# Recognition of a PASTA domain-containing protein by an antibody Fv

A glutamate on a β-strand is the landmark of this site on a PASTA domain-containing protein from Streptosporangiaceae. A tryptophan and an isoleucine lie beside it, and the chain runs on through a proline-containing loop into a stretch rich in arginine.

The target sequence: MGSALDRDNVHAFVCEVVEWVVDRIRHAERLPRRSRHVRLPDLTGLPVPEARLRAMEAGVTLTLVRTQPNPPPVPGMVIEQSPDPERRVRRDSAVTVWLRF

The starting Fv: VH: EVQLVESGPSLVKPSQTLSLTCSVTGDSITNHRWNWIRKFPGNKLEFMGYIFPDGIAIYKPSLKSRISITRDTSKNQYFLQLNSVTAEDTATYYCARPKGKDKSSRFILAYWGQGTSVTVSS VL: DIQMTQTTSSLSASLGDGITISCRASQDITDFLNWYQQKPDGTVKLLIYYADKLQSGVPSRFSGSGSGTDYSLTISNLEQEDIATYFCQQNMSLPLTFGGGTKLEIK

A model of the two together, with the target as the first chain:
Amino acid sequence: MGSALDRDNVHAFVCEVVEWVVDRIRHAERLPRRSRHVRLPDLTGLPVPEARLRAMEAGVTLTLVRTQPNPPPVPGMVIEQSPDPERRVRRDSAVTVWLRF
Amino acid sequence: EVQLVESGPSLVKPSQTLSLTCSVTGDSITNHRWNWIRKFPGNKLEFMGYIFPDGIAIYKPSLKSRISITRDTSKNQYFLQLNSVTAEDTATYYCARPKGKDKSSRFILAYWGQGTSVTVSS
Amino acid sequence: DIQMTQTTSSLSASLGDGITISCRASQDITDFLNWYQQKPDGTVKLLIYYADKLQSGVPSRFSGSGSGTDYSLTISNLEQEDIATYFCQQNMSLPLTFGGGTKLEIK
Repeated sequence: MGSALDRDNVHAFVCEVVEWVVDRIRHAERLPRRSRHVRLPDLTGLPVPEARLRAMEAGVTLTLVRTQPNPPPVPGMVIEQSPDPERRVRRDSAVTVWLRF
Repeated sequence: EVQLVESGPSLVKPSQTLSLTCSVTGDSITNHRWNWIRKFPGNKLEFMGYIFPDGIAIYKPSLKSRISITRDTSKNQYFLQLNSVTAEDTATYYCARPKGKDKSSRFILAYWGQGTSVTVSS
Repeated sequence: DIQMTQTTSSLSASLGDGITISCRASQDITDFLNWYQQKPDGTVKLLIYYADKLQSGVPSRFSGSGSGTDYSLTISNLEQEDIATYFCQQNMSLPLTFGGGTKLEIK
């Protein structure tokens, strides 16, 4: 087992195995594949339109928080995200992003 | 080594603005996310918000309408302003710095000030 | 917001004893859990991060355990200097939230 397996690595490994098993069952039953949990994408550094696309593809929703009043007419950029990328959350969970303009 | 020291008035009247200063030595406030935390009577701790190296601040949503966190990089200080205070804002206020800057450490609060007690009373 | 609960508000123990302080989260926080010690003089010190990792300079008689929603701080071989209030804190998501604290007294 060694020191190469810490808690984050063990969680990632178990999640991967579970997702693989669910995939095999759905394929055998010929049903659409949907996981009840999804990995959060890294949205930091993206403008809002790209962040929304990434969130939609990942199966989560966004809550946008402005950090400045009366922002200019440009897309905000994501400077902070919660929960952090790679965390597993329930599908359709809200992910909060803070925007800098 | 890194030290954080809170300062400001110990008594503030209701409806006024609470203003506190965190003075930092041993590190530059242009590094890390610099936090304000408060502890109410009864030992309840509350995260209030933090300020980025570039001066952008992020706040707990329930406080957003009344809170401002700012900085003065030339003095190596950052500040808390809390508007329209009531007796419920009576607490000990702490400044804090995280263990590091990255996602593995930026919300682990490794360095704390000694705290400053603030009473909101007529 | 993620609620953090420490159901025991105070504990009393003798020097040399071991104790365990519990902390429960309102949802799975996947080991994003930190423990802090606040001494009677008000000083706050990080003890444990990521549920079970010991902060540099903290004695090995402190240890953390748990997963999911249930976490514990264990202090073995209690010493006089361990008189303090202990807080858990989640960093799974913002806002950061803390448990209500557990005050340790030595009888």

Numbering is sequential along each chain. Binder residues are marked heavy or light, and unmarked residues belong to the target. All structures and effects on binding are computed predictions, not measurements.

In the starting complex, that glutamate, E80, forms salt bridges with heavy R33 and heavy R106 and a hydrogen bond with heavy Y50. CDR-H2 covers I79, W98 and R100, while the light chain meets S82, P83, R87 and W98. Each design is made from the best one so far, called the template.

## 1. Heavy I58A and light L94Y

Heavy I58 in CDR-H2 rests against E80 and W98. Light L94 in CDR-L3 touches W98 and S82, and its backbone hydrogen-bonds to S82. The predicted effect on binding is a severe impairment, so the template stands. No reliable pose emerges. Shrinking one neighbour of W98 while enlarging another may spoil the fit, but the two effects cannot be separated.

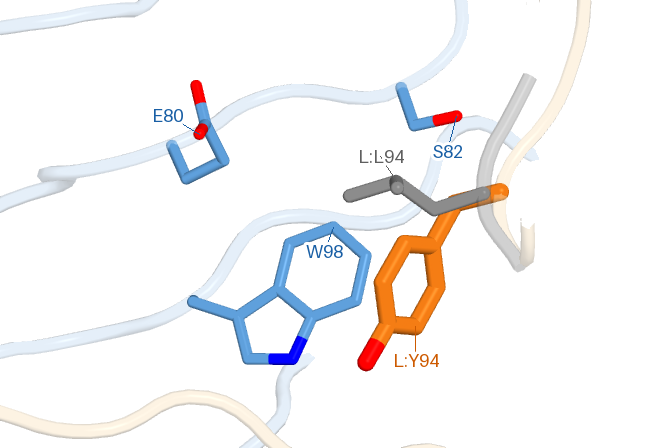
Light L94Y laid onto the earlier pose, with the old side chain gray, the new one orange, and target E80, S82 and W98 blue. Only one of the repeated predictions is pictured each time, with dashes for its possible hydrogen bonds; the discussion ignores those that don't recur across predictions.

## 2. Heavy S104G

Heavy S104 in CDR-H3 makes no lasting contact with the target. The mutation registers as making little difference to predicted affinity and is not adopted. Glycine makes no contact either, although heavy K103 now reaches P85, heavy R106 hydrogen-bonds to the Q81 backbone, and light M92 touches P83.

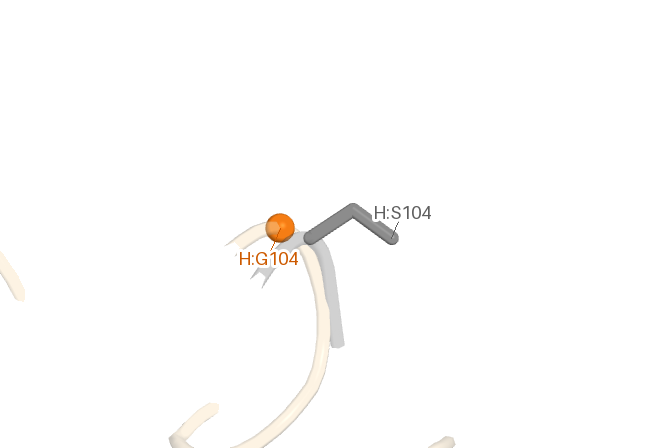
Heavy S104G, with no target residue close enough to be drawn.

## 3. Heavy S104G and light F32Y

The same glycine is paired with a mutation of light F32, a CDR-L1 residue lying against R87. Applied to this binder, the pair is predicted to benefit binding, and both enter the template. Tyrosine keeps the packing and adds a hydrogen bond to R87. The CDR-H3 contacts of design 2 recur, and heavy I56 leaves Q68. Since glycine alone is neutral, the new hydroxyl is the likely source of the gain.

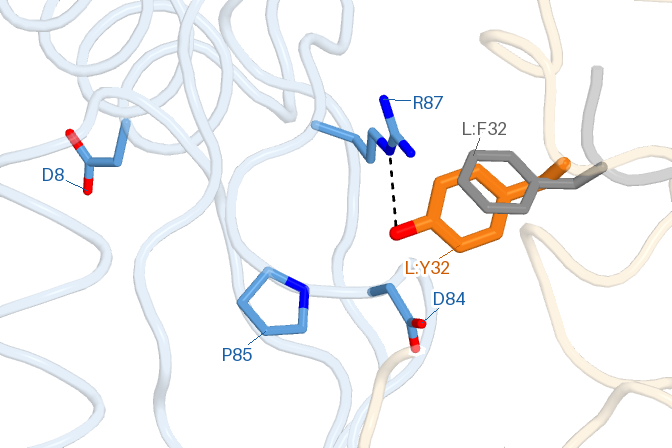
Light F32Y with target D8, D84, P85 and R87.

## 4. Heavy I56L and light L94P

Heavy I56 in CDR-H2 lies across T67, I79 and R100, while light L94 engages S82 and W98. With these mutations, predicted binding falls steeply, and neither is kept. The complex cannot be modelled with confidence. Proline lacks an amide hydrogen and could break the backbone bond to S82, though the altered branching of leucine may also contribute.

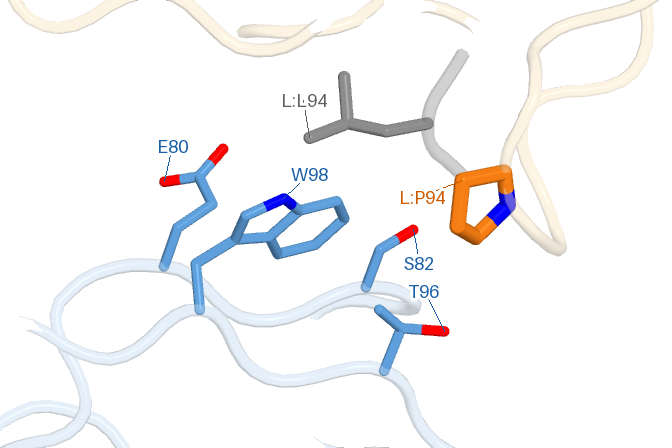
Light L94P with target E80, S82, T96 and W98.

## 5. Light T30Y

Light T30 in CDR-L1 only grazes R87 and R88. According to the model, tyrosine probably leaves affinity unaltered, so the template keeps threonine. The ring does settle against R88, but this contact at the rim apparently adds little.

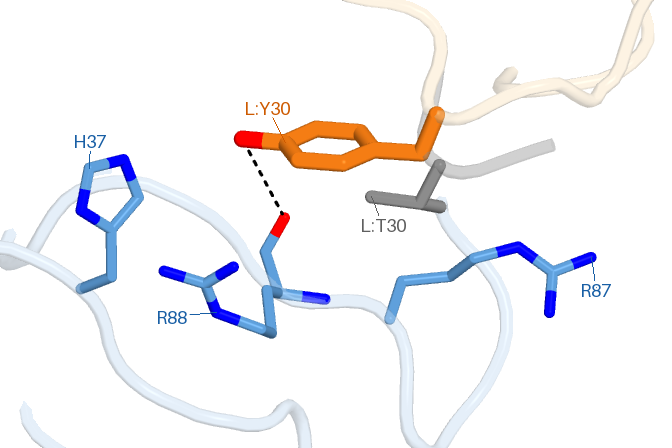
Light T30Y with target H37, R87 and R88.

## 6. Heavy I56V

This mutation trims a methyl group from heavy I56, which touches T67, I79 and R100. If the binder acquires it, the complex is expected to be about as stable as before, and the template is unchanged. Valine keeps the same partners, and heavy Y50 gains packing against E80. A smaller β-branched side chain seems sufficient.

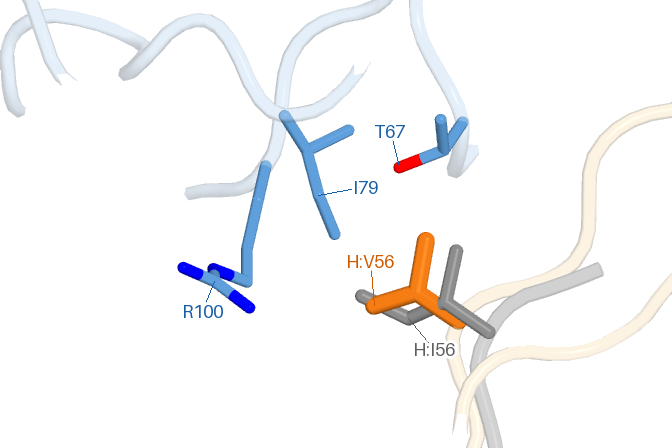
Heavy I56V with target T67, I79 and R100.

## 7. Heavy P53S

Heavy P53 sits between contact residues of CDR-H2 without steadily touching the target itself. The prediction for serine is improved binding, and it joins the template. Serine merely brushes I79 and R100, while heavy K103 gains contact with D84 and heavy I58 loses E80. These shifts do not clearly explain the gain; removing the proline ring may let the loop settle more comfortably.

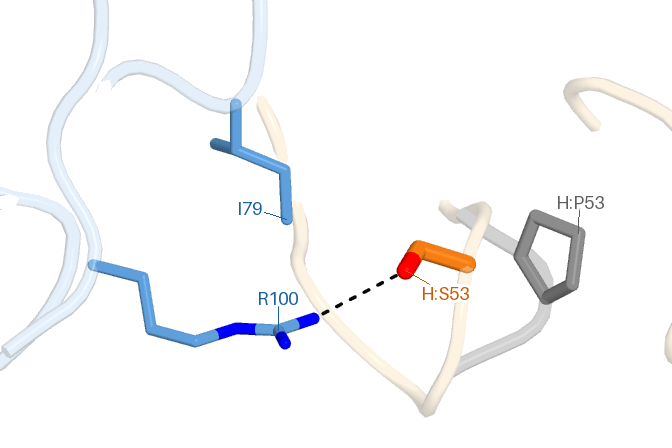
Heavy P53S near target I79 and R100, with the old binder laid onto the new pose.

## 8. Heavy S53P and light Y32M

Proline returns in place of heavy S53, near I79 and R100, and methionine replaces the light Y32 ring that rests on R87. The pair is flagged for a predicted loss of affinity and is set aside. Methionine touches D84 and R87, but light M92 loses its backbone hydrogen bond to R87, and the contact shifts of design 7 reverse. Undoing the favorable serine could account for the loss, so the share due to methionine is uncertain.

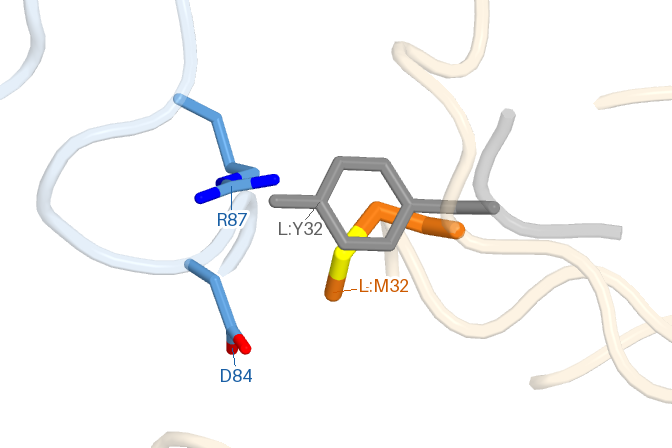
Light Y32M with target D84 and R87.

## 9. Heavy R33K

Heavy R33 in CDR-H1 forms a salt bridge with E80. In this binder, lysine is predicted to be detrimental to binding, so arginine stays. Lysine scarcely reaches E80, and new contacts from heavy K103 to E86 and R87 do not compensate. Because the charge is conserved, the bridge probably depends on the longer reach and flat guanidinium group of arginine.

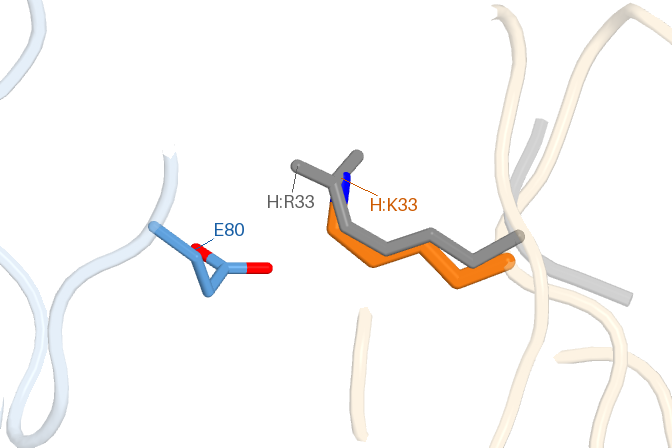
Heavy R33K with target E80.

## 10. Heavy Y50R and light M92E

Heavy Y50 in CDR-H2 hydrogen-bonds to E80. Light M92 in CDR-L3 lies against P83 and R87, with a backbone bond to the latter. Here computed binding goes down sharply, and the template is retained. No dependable pose is found. Both new charges look complementary to the target, but another arginine may crowd those around E80, and glutamate may be costly to bury beside P83.

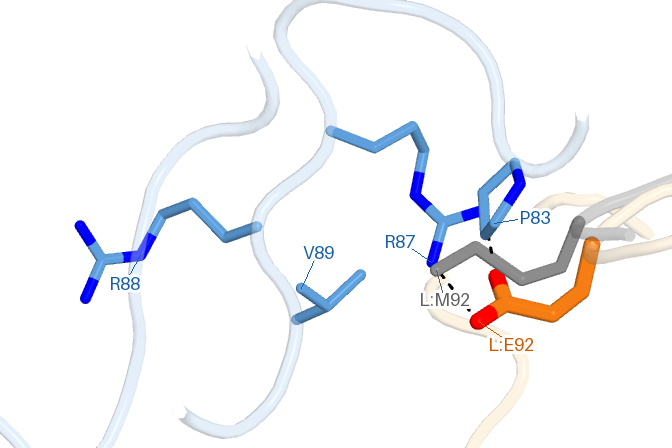
Light M92E with target P83, R87, R88 and V89.

## 11. Heavy R106M

Heavy R106 in CDR-H3 forms salt bridges with E80 and D84 and hydrogen-bonds to the Q81 backbone. Per the model, methionine probably lowers affinity greatly, and it is rejected. The binder can no longer be placed confidently. Methionine is long but supplies neither charge nor a side-chain hydrogen-bond donor, which suggests that this acidic patch needs a polar, cationic partner.

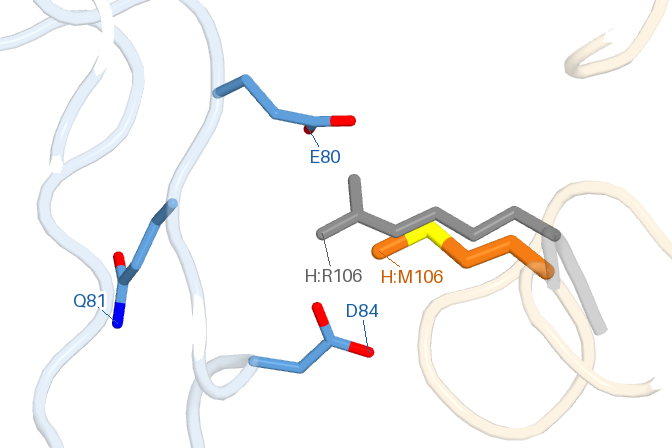
Heavy R106M with target E80, Q81 and D84.

## 12. Light T30Y and light M92Q

Light T30 now just skims R88, and light M92 contacts P83 and R87. Should the binder acquire both mutations, the complex is expected to be far more stable, and this design becomes the template. Glutamine keeps the P83 packing and the backbone bond to R87, and adds a hydrogen bond to the R88 backbone. Tyrosine hydrogen-bonds to H37 and nestles against H37, R88 and V89. Among other shifts, the heavy K103 backbone bonds to R87 and heavy R106 releases Q81.

Tyrosine alone is neutral in design 5, so glutamine may help to seat it. However, that template differs, and glutamine is never tested alone.

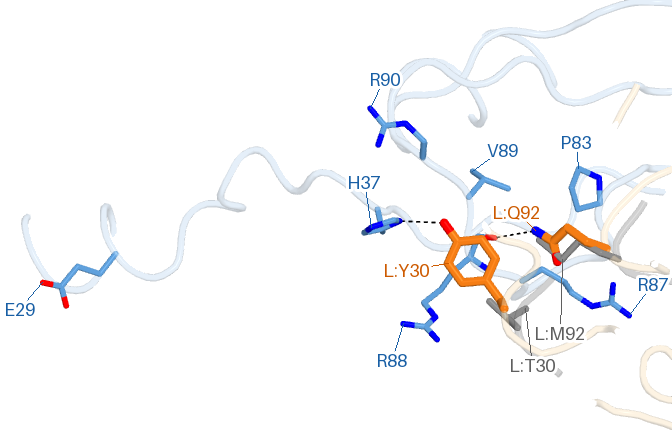
Light M92Q and light T30Y with target residues including H37, P83, R87, R88 and V89.

## 13. Heavy F52L and heavy K103R

Heavy F52 in CDR-H2 leans on E80. Heavy K103 in CDR-H3 touches D84 and P85 and bonds to R87 through its backbone. For predicted binding the pair is probably a wash, and the template stays. Arginine gains a salt bridge to D42 but leaves D84, while leucine makes only glancing contact with I79 and E80. A gain may offset a loss, or both may be unimportant.

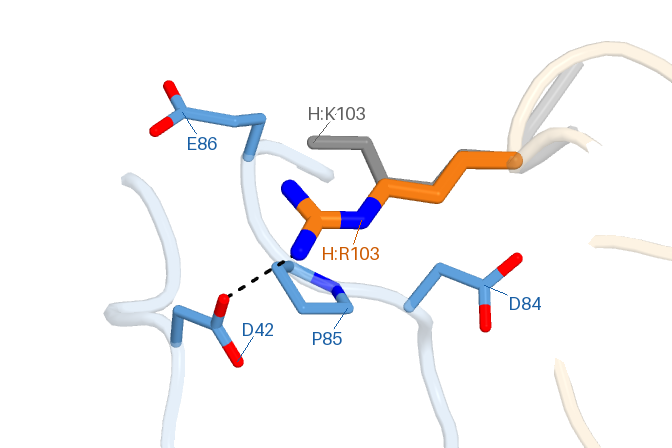
Heavy K103R with target D42, D84, P85 and E86.

## 14. Heavy F52Y and light Y32L

Heavy F52 contacts E80, and light Y32 both covers and hydrogen-bonds to R87. The model signals a large loss of affinity, and both mutations are dropped. Leucine touches R87 without a hydrogen bond, and light Q92 loses its backbone bond to that arginine too. The new tyrosine leaves E80, as does heavy I58. Both ends of the interface appear to suffer, so neither mutation can be singled out.

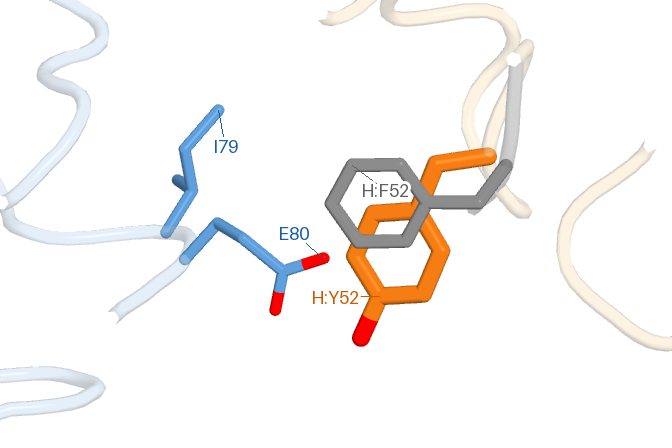
Heavy F52Y with target I79 and E80.

## 15. Light S93T

Light S93 in CDR-L3 sits against P83. On this template, threonine is predicted to be neutral for binding, and it is not carried forward. The P83 contact persists, and the added methyl group apparently finds no new partner.

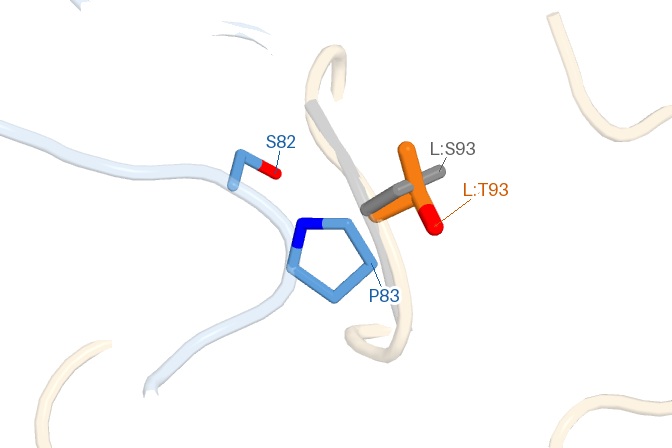
Light S93T with target S82 and P83.

## 16. Heavy I58E

Heavy I58 presents a nonpolar surface to E80 and W98. With glutamate in its place, modelled binding drops steeply, so isoleucine remains. No trustworthy pose results. A carboxylate here would probably repel E80 and deprive W98 of hydrophobic cover, a reading consistent with the loss in design 1, which includes alanine at this position.

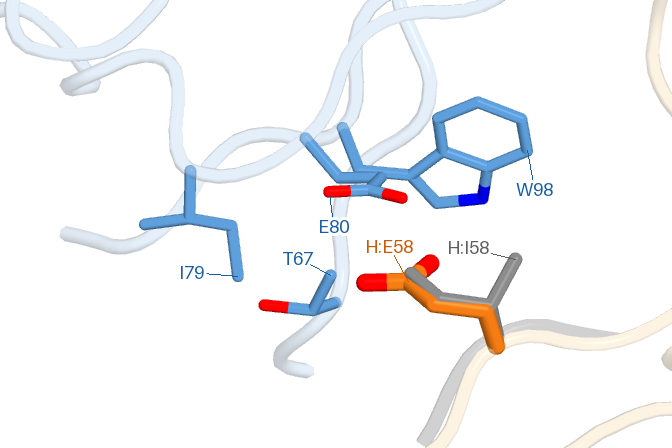
Heavy I58E with target T67, I79, E80 and W98.

## The resulting binder

Design 12 is the best overall and is predicted to bind far better than the starting Fv. It carries heavy P53S and S104G with light T30Y, F32Y and M92Q.

Its sequence: VH: EVQLVESGPSLVKPSQTLSLTCSVTGDSITNHRWNWIRKFPGNKLEFMGYIFSDGIAIYKPSLKSRISITRDTSKNQYFLQLNSVTAEDTATYYCARPKGKDKGSRFILAYWGQGTSVTVSS VL: DIQMTQTTSSLSASLGDGITISCRASQDIYDYLNWYQQKPDGTVKLLIYYADKLQSGVPSRFSGSGSGTDYSLTISNLEQEDIATYFCQQNQSLPLTFGGGTKLEIK

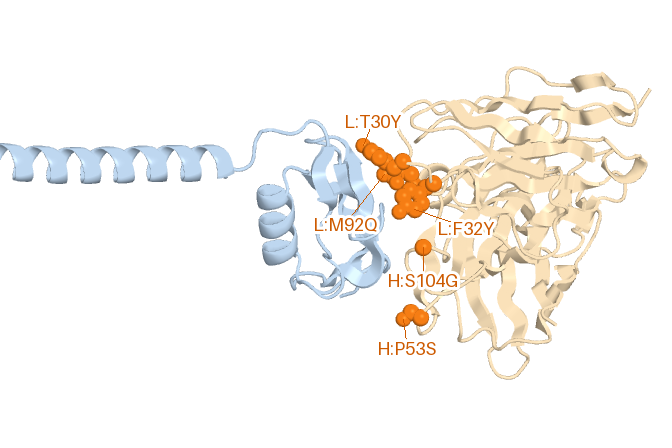
The final complex, with the target pale blue, the binder pale orange, and side chains that differ from the start as orange spheres.

## What the target wants

The predictions favor arginine at heavy 33 and heavy 106, facing the acidic patch of E80 and D84. Beside it they favor aliphatic side chains: isoleucine at heavy 58 against W98, and isoleucine or valine at heavy 56 over T67 and I79. Heavy Y50 and light L94 seem worth preserving, although the evidence comes only from paired mutations.

The predicted gains lie around this core. Serine is preferred to proline at heavy 53. On the light chain, the favored side chains both pack and hydrogen-bond: tyrosine at light 32 against R87, and tyrosine at light 30 together with glutamine at light 92 around H37 and R88.

The predictions argue against lysine at heavy 33, an uncharged replacement such as methionine at heavy 106, and an acid at heavy 58 beside E80. Less certainly, they discourage proline or a bulky ring at light 94 and removal of the aromatic ring at light 32.